User: The target is a DUF1493 family protein: MSFVVNTDYNKLYALIFEITNRQVTEADDNFRLEEDLGIYGDEAVDFITRYAEMFQVDVSEFPVYEYFNVEADSVSLFFRKLFGFSKKKKTLTIFDLKKGIINKKINKE

The starting minibinder is: SAEELEVRHYANIFDFLTRQARPAAEEGHADAVPYNAVFYLGHLERFRREHGERYPELLADAERQYREIKALVERVARANQ

Co-folded model of the target and the binder:
């Protein structure tokens, strides 16, 4: 039980390293994915889908748009202007991801 | 192969974002549609560049899904204007 959980956490840290080039540990559980690790935009969608596949976590109800900003490019800026997007974002931490691995689901609980 | 796994990952991304867009079409989630369209386009452009020639059927399906999401964005914009 705890051996499987520790193995999963090490895989999570490796996924974070693969995407960010930052080595994190248990001491960094309060790190926020966008604000501290810089995971947002297309990278955030990429990360969440890899996380879900790797750990068999149900993310179908995870509202990615509430947690991560879109990338600022000319096309994205056009859609932002058209809809008047406000920048109100919830935070997602490494600890939240660890809970998701245990619960096999993130968000909506 | 590594390429086939990567392409499957793109297919998962497109499916995930399409599912995020459907709640907006059900009116209780209108704010989700514009964000998901932006996320979708970013991945679609990358997929087209990297894999579009070798995977034309997946590209065609992803482009069709994007057109549907874009139509939803336009309906939401009109309803709010």
């Amino acid at each position: 039980m705890s051996f499987v959980v520790n193995t999963d956490y090490n895989k999570l840290y490796a996924l974070i390293f693969e995407i960010t080039n930052r080595q994190v540990t248990e001491a960094d559980d309060n790190f926020r994915l966008e604000e501290d690790l810089g995971i947002y935009g297309d990278e955030a969608v990429d990360f969440i889908t890899r996380y879900a596949e790797m750990f068999q976590v149900d993310v179908s109800e995870f509202p990615v748009y509430e947690y991560f900003n879109v990338e600022a490019d000319s096309v994205s800026l056009f859609f932002r202007k058209l809809f008047g997007f406000s920048k109100k974002k919830k935070t997602l931490t490494i600890f939240d991801l660890k809970k998701g691995i245990i619960n096999k689901k993130i968000n909506k609980e | 192969s590594a390429e086939e796994l990567e392409v499957r990952h793109y297919a998962n991304i497109f499916d995930f974002l399409t599912r995020q867009a459907r709640p907006a079409a059900e009116e209780g989630h209108a704010d989700a549609v514009p964000y998901n369209a932006v996320f979708y386009l970013g991945h679609l452009e990358r997929f087209r560049r990297e894999h579009g020639e070798r995977y034309p059927e997946l590209l065609a399906d992803a482009e069709r899904q994007y057109r549907e999401i874009k139509a939803l964005v336009e309906r939401v914009a009109r309803a709010n204007q």

All structures and binding effects here are computed, not measured.

In the binder, L17 on helix 1 touches target V45, and F39 on helix 2 lies against target G41, V45, V64, Y65 and V70. Does L17→F with F39→Y do anything to binding at all?

Expert: Yes, it weakens predicted binding, so the starting design remains the running best. No reliable bound structure emerges. Two larger side chains may crowd target V45, though neither mutation is tested alone.

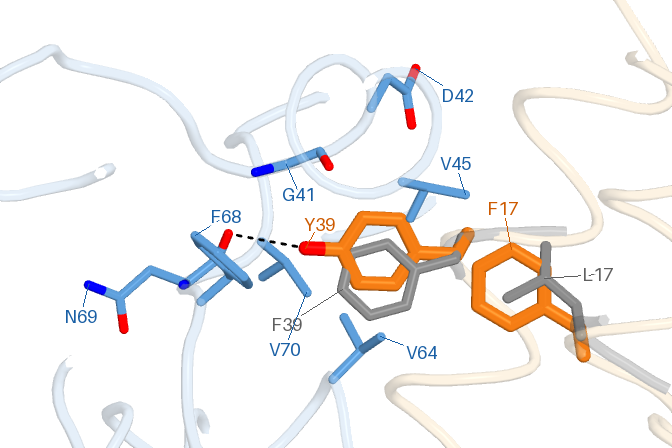
Binder F39→Y and L17→F near target V45, V64 and V70, with old side chains gray, new ones orange and target residues blue. Only one of the repeated predictions is pictured each time, with dashes for its possible hydrogen bonds; only those that persist from model to model count as bonds in the text.

User: Binder L41 on helix 2 grazes target V75, and A77 on helix 3 meets target F83. Would the L41→Y, A77→T variant be preferred over the running best?

Expert: No, the running best is predicted to bind far better. The variant's placement is uncertain, so crowding by the added bulk is only a guess.

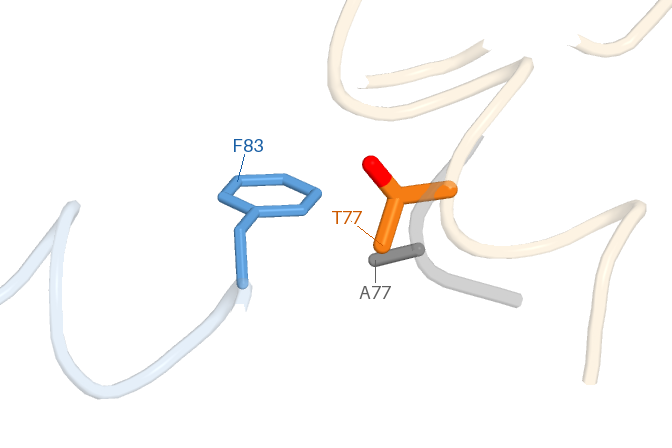
Binder A77→T beside target F83, overlaid on the earlier design's pose.

User: On binder helix 2, P34 touches target F83 and Y35 touches target Y65. Do P34→Y and Y35→E make this a better binder?

Expert: No, a worse one by prediction, with no dependable model of the complex. Swapping a ring for a charge beside target Y65 could be costly, as could the bulk at binder position 34.

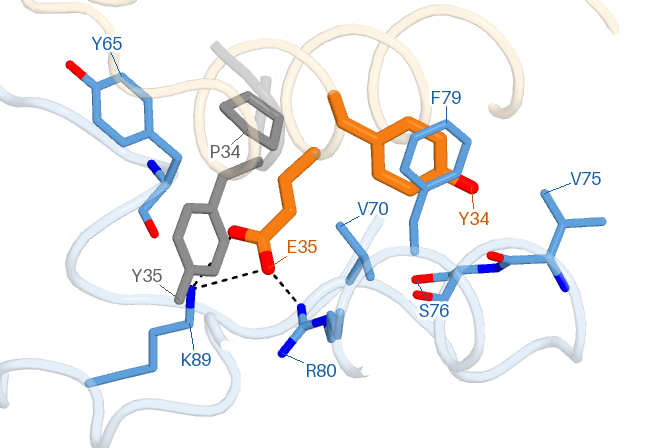
Binder Y35→E and P34→Y near target Y65, V70 and F79.

User: Binder F16 on helix 1 rests on target V45, T49, V59 and V64, while R46 on helix 2 forms a salt bridge with target D42. How do F16→T and R46→I look for binding?

Expert: Poor; predicted binding deteriorates sharply. The variant cannot be placed with confidence. Threonine probably cannot cover that hydrophobic patch, and isoleucine has no charge to pair with aspartate.

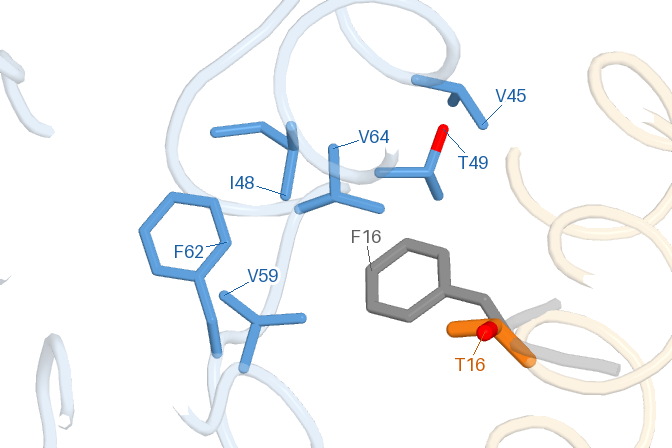
Binder F16→T near target V45, T49, V59 and V64, overlaid on the earlier design's pose.

User: Binder P34 contacts target F83, and V38, a turn along helix 2, contacts target V70, S76 and F79. Does P34→A with V38→H affect binding at all?

Expert: Not really, it's predicted to be neutral, and the starting design stays. Alanine meets target F79 and F85, while histidine keeps valine's partners and hydrogen-bonds to target S76. Binder F39 loses target Y65, so gains and losses may cancel.

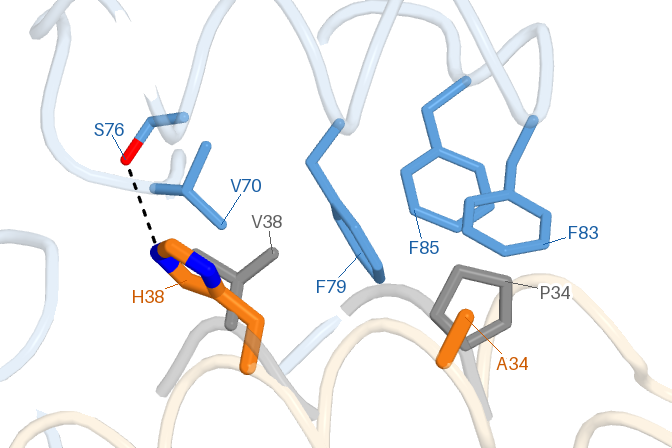
Binder V38→H and P34→A near target S76, F79 and F85.

User: Binder H43 on helix 2 touches target D42 and V45 and hydrogen-bonds to that aspartate's backbone. Would the H43→F variant be preferred for engaging the target?

Expert: Yes, it is predicted to bind far better and becomes the running best. Phenylalanine keeps both neighbours without the hydrogen bond, and binder R46 loses its salt bridge. A nonpolar ring may suit target V45 better in this version of the interface.

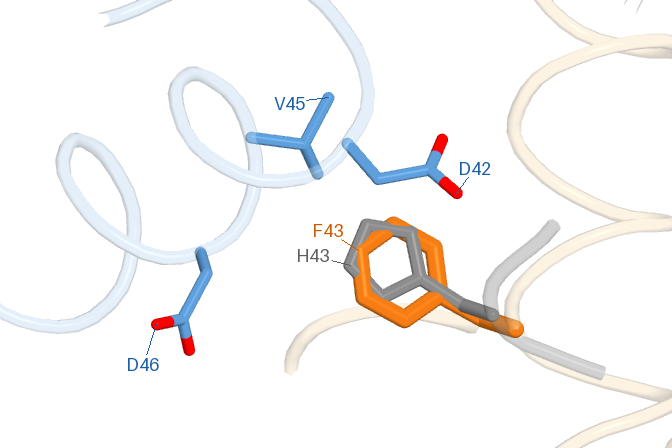
Binder H43→F beside target D42, V45 and D46.

User: Binder F39 now touches target G41, V45, V64 and V70, and F43 touches target D42 and V45. Do F39→M and F43→Y make a better binder?

Expert: No, a worse one in the predictions. Methionine trades target V64 for D42, and tyrosine restores the hydrogen bond to that aspartate's backbone. These contacts do not explain the decline.

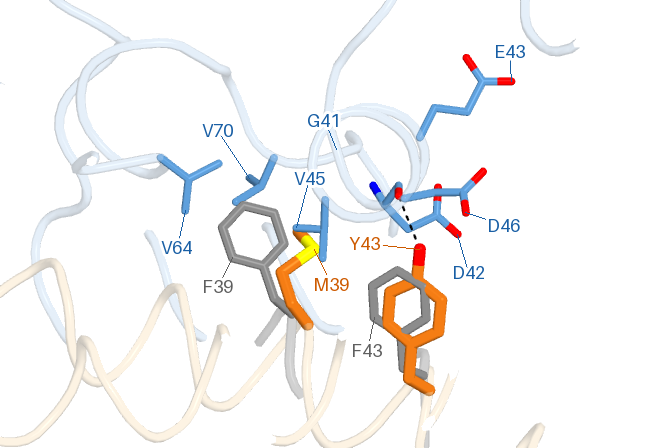
Binder F39→M and F43→Y near target G41, D42, V45 and V70.

User: Binder Q20 on helix 1 hydrogen-bonds to the backbone of target F62, and G42 on helix 2 just reaches target D42. How do Q20→M and G42→Y look?

Expert: Poor; computed binding falls steeply. Methionine lies along target F62 through Y65, and tyrosine hydrogen-bonds to target D42, but binder P34, Y35 and V38 all lose target F85. That loss, or glutamine's missing hydrogen bond, may outweigh the additions.

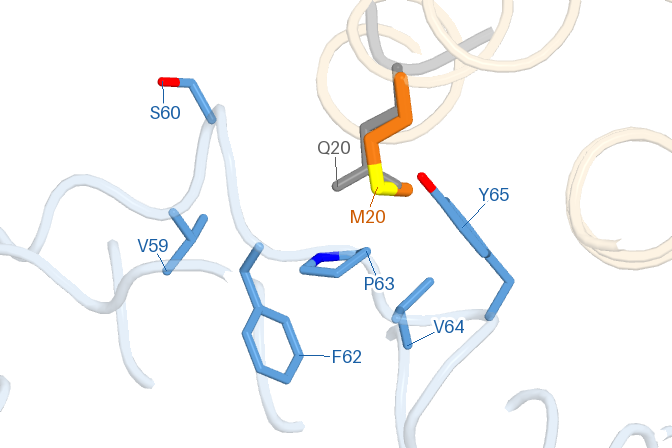
Binder Q20→M beside target F62, P63, V64 and Y65.

User: On binder helix 2, D31 brushes target Y65, and F39 sits against target G41, V45, V64 and V70. Does D31→E with F39→L do anything to binding?

Expert: Yes, it strengthens predicted binding, and both mutations carry forward. Glutamate reaches target F83, leucine trades target V64 for D42, and binder A24 and H29 pick up target Y65. Glutamate's extra length or leucine's compact shape may help. Leucine has the same partners methionine had, so those alone cannot explain the gain.

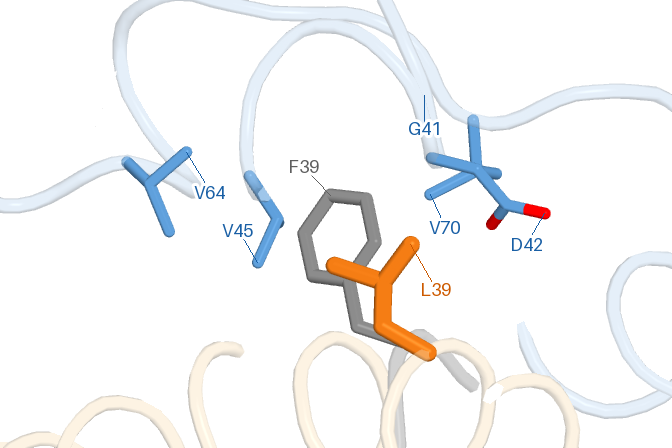
Binder F39→L among target G41, D42, V45, V64 and V70.

User: Binder P34 now touches target F79 and F83, and F43 touches target D42 and V45. Would the P34→A, F43→H variant be preferred over the running best?

Expert: Yes, it is expected to bind better and takes over. Alanine keeps both aromatic partners, while histidine regains the backbone hydrogen bond to target D42 and loses V45. Since phenylalanine earlier beat histidine, alanine may supply the gain by suiting the helix better than proline. However, it was part of a neutral pair before, and binder L39 may have changed what position 43 prefers.

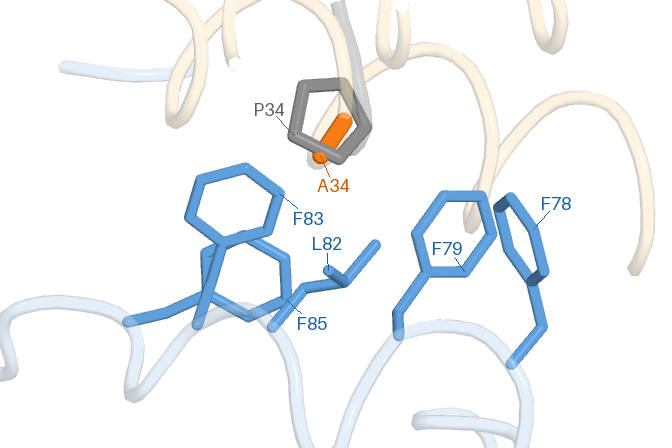
Binder P34→A near target F79, F83 and F85.

User: Binder H9 on helix 1 hydrogen-bonds to target D46 and R50 and touches T49, while binder H43 bonds to the backbone of target D42. Do H9→L and H43→N make a better binder?

Expert: No, a far worse one by prediction, with no trustworthy bound arrangement. Leucine cannot replace histidine's hydrogen bonds at this charged patch, and asparagine may be too short for the other site.

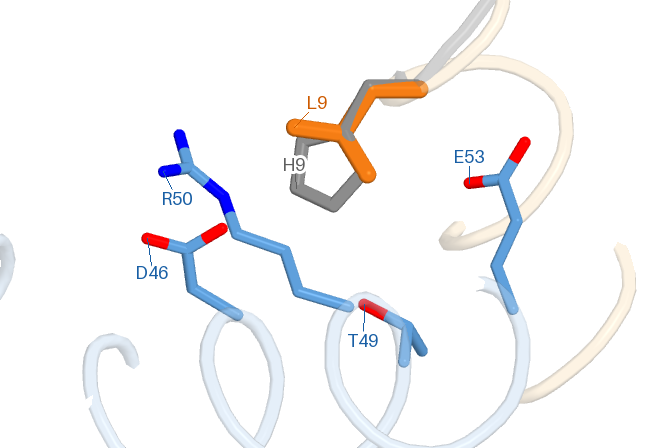
Binder H9→L near target D46, T49 and R50, overlaid on the earlier design's pose.

User: Binder loop residue H29 touches target Y65. Binder Y35 contacts target V64, Y65, F68 and V70, hydrogen-bonding to the V64 and F68 backbones. How do H29→M and Y35→H look for binding?

Expert: Poor; modelled binding deteriorates greatly. Methionine still meets target Y65, and histidine keeps the bond to target F68 but loses V64 entirely. The smaller ring probably spans this site less well, although the loop mutation may also contribute.

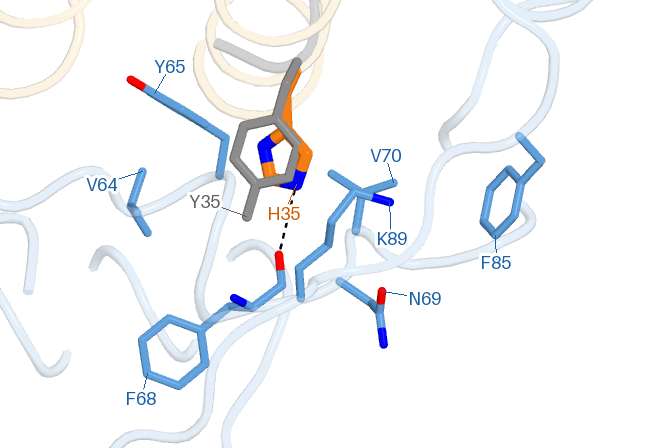
Binder Y35→H among target V64, Y65, F68 and V70.

User: Binder F16 covers target V45, T49, V59 and V64. Does F16→L alone do anything to binding?

Expert: Yes, it weakens predicted binding. Leucine only skims target V45, I48, T49 and V59. Being hydrophobic is apparently not enough here, and the patch seems to need the ring's size and reach.

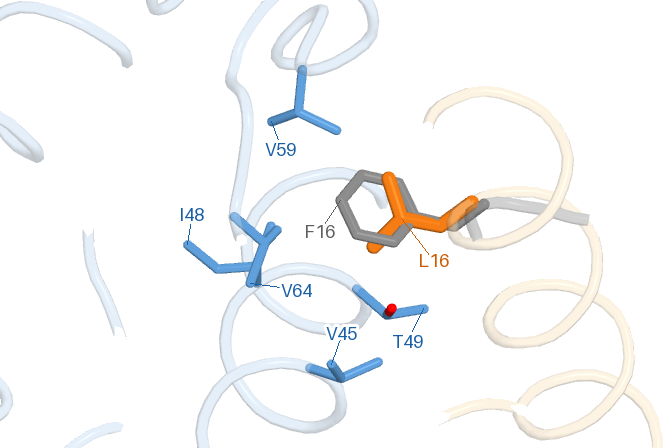
Binder F16→L near target V45, I48, T49, V59 and V64.

User: Binder H29 leans on target Y65, and A34 on target F79 and F83. Would the H29→V, A34→L variant be preferred?

Expert: No, the running best is expected to bind far better. Valine makes no lasting target contact, leucine keeps alanine's partners, and binder Y35 loses its bond to the backbone of target V64. Leucine's bulk may nudge helix 2, or the lost loop contact may matter.

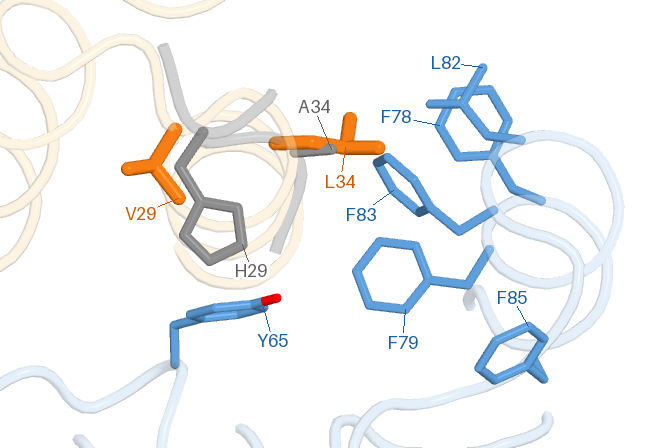
Binder A34→L and H29→V near target Y65, F79 and F83.

User: Binder E31 touches target Y65 and F83, hydrogen-bonding to the tyrosine, and E74 on helix 3 touches target F78. Do E31→H and E74→A make a better binder?

Expert: No, a much worse one as modelled. Histidine only grazes target Y65, F83 and F85, and alanine has no stable contact. Losing the hydrogen bond, the helix 3 contact or both is the likely cause.

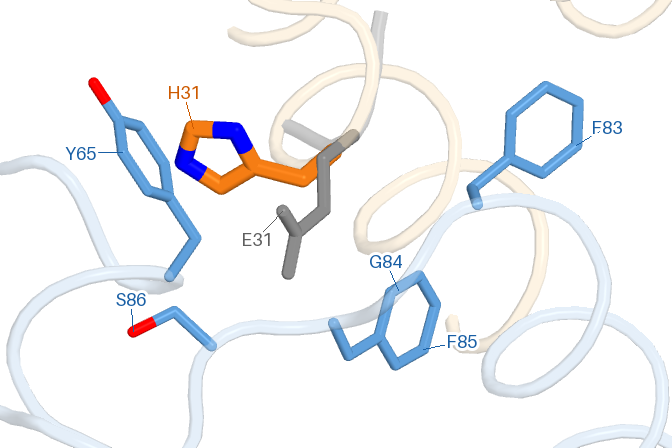
Binder E31→H near target Y65, F83 and F85.

User: Binder L17 meets target V45, and E31 engages target Y65 and F83. How do L17→P and E31→N look?

Expert: Poor; predicted binding drops heavily, and the bound position is unresolved. Proline probably distorts helix 1 right beside binder F16, while asparagine may lack glutamate's reach.

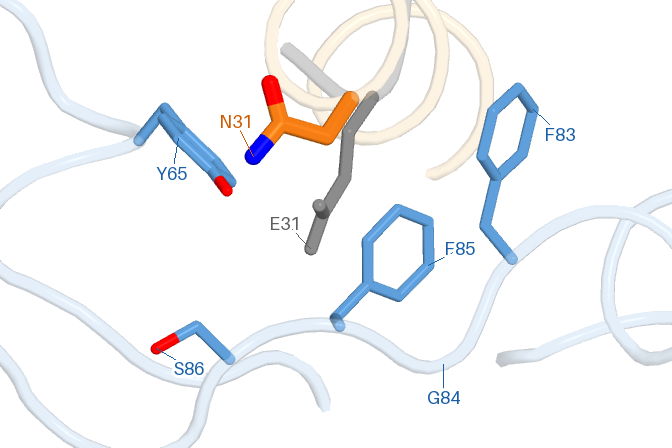
Binder E31→N near target Y65 and F83, overlaid on the earlier design's pose.

User: Binder A32 on helix 2 touches target Y65, while K70 on helix 3 has no consistent target partner. Does A32→L with K70→F change binding at all?

Expert: Yes, it weakens computed binding. Phenylalanine reaches target F79 and leucine keeps target Y65, but binder H29 loses that tyrosine and binder Y35 loses its bond to target V64. Leucine may crowd its neighbours, though the new ring could also fit poorly.

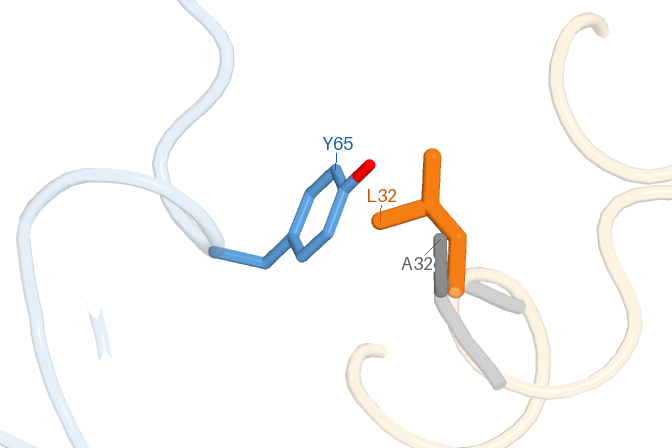
Binder A32→L beside target Y65.

User: Neither binder P23 on helix 1 nor K70 holds a lasting target contact. Would the P23→N, K70→M variant be preferred over the running best?

Expert: Yes, it is predicted to bind better, and both mutations are kept. Asparagine hydrogen-bonds to the backbone of target S60, and methionine settles against target F79. Either contact could help, as could removing a proline from the helix.

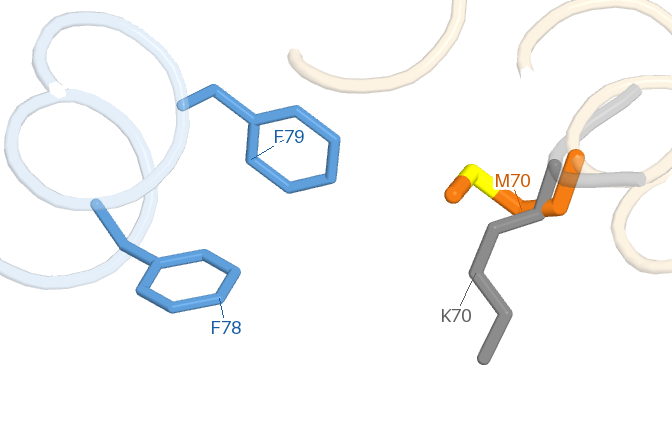
Binder K70→M beside target F78 and F79.

User: Which design is best overall?

Expert: The one carrying P23→N, D31→E, P34→A, F39→L and K70→M, with binder position 43 back at histidine. It is predicted to bind far better than the start, with a confidently modelled interface. Its sequence is: SAEELEVRHYANIFDFLTRQARNAAEEGHAEAVAYNAVLYLGHLERFRREHGERYPELLADAERQYREIMALVERVARANQ

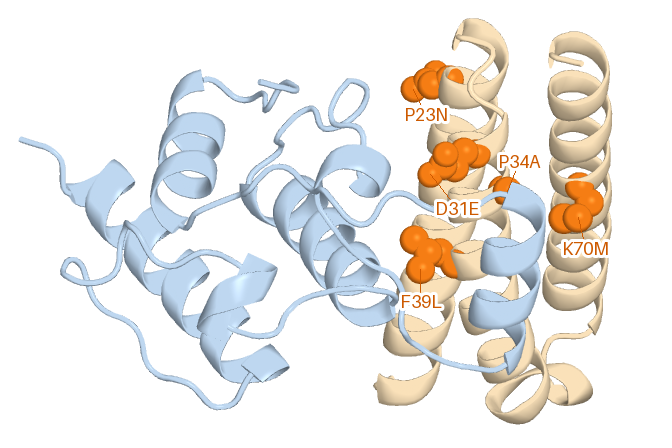
The final complex, with the target pale blue, the binder pale orange and side chains that differ from the start as orange spheres.

User: What does this target want from a binder?

Expert: The predictions favor hydrophobic cover for two target patches. Around target V45, V64 and V70, they favor a large ring at binder position 16, supported by binder I13, L17 and L39, plus a tyrosine at 35 that also reaches the target backbone. Around target F79, F83 and F85, they favor a small alanine at binder position 34, alongside binder V38, M70 and V73.

Among polar side chains, they favor binder Q20 and N23 for the target backbone around S60 to V64, binder E31 for target Y65, binder H9 near target R50, and binder R46 opposite target D42. Binder position 43 takes phenylalanine or histidine, possibly depending on its neighbours.

They disfavor shrinking binder F16 or Y35, adding bulk at 32, 34 or 42, putting proline at 17, and replacing H9 or Q20 with nonpolar residues. Only H43→F and F16→L are tested alone, so the other preferences are inferred from paired mutations and modelled contacts.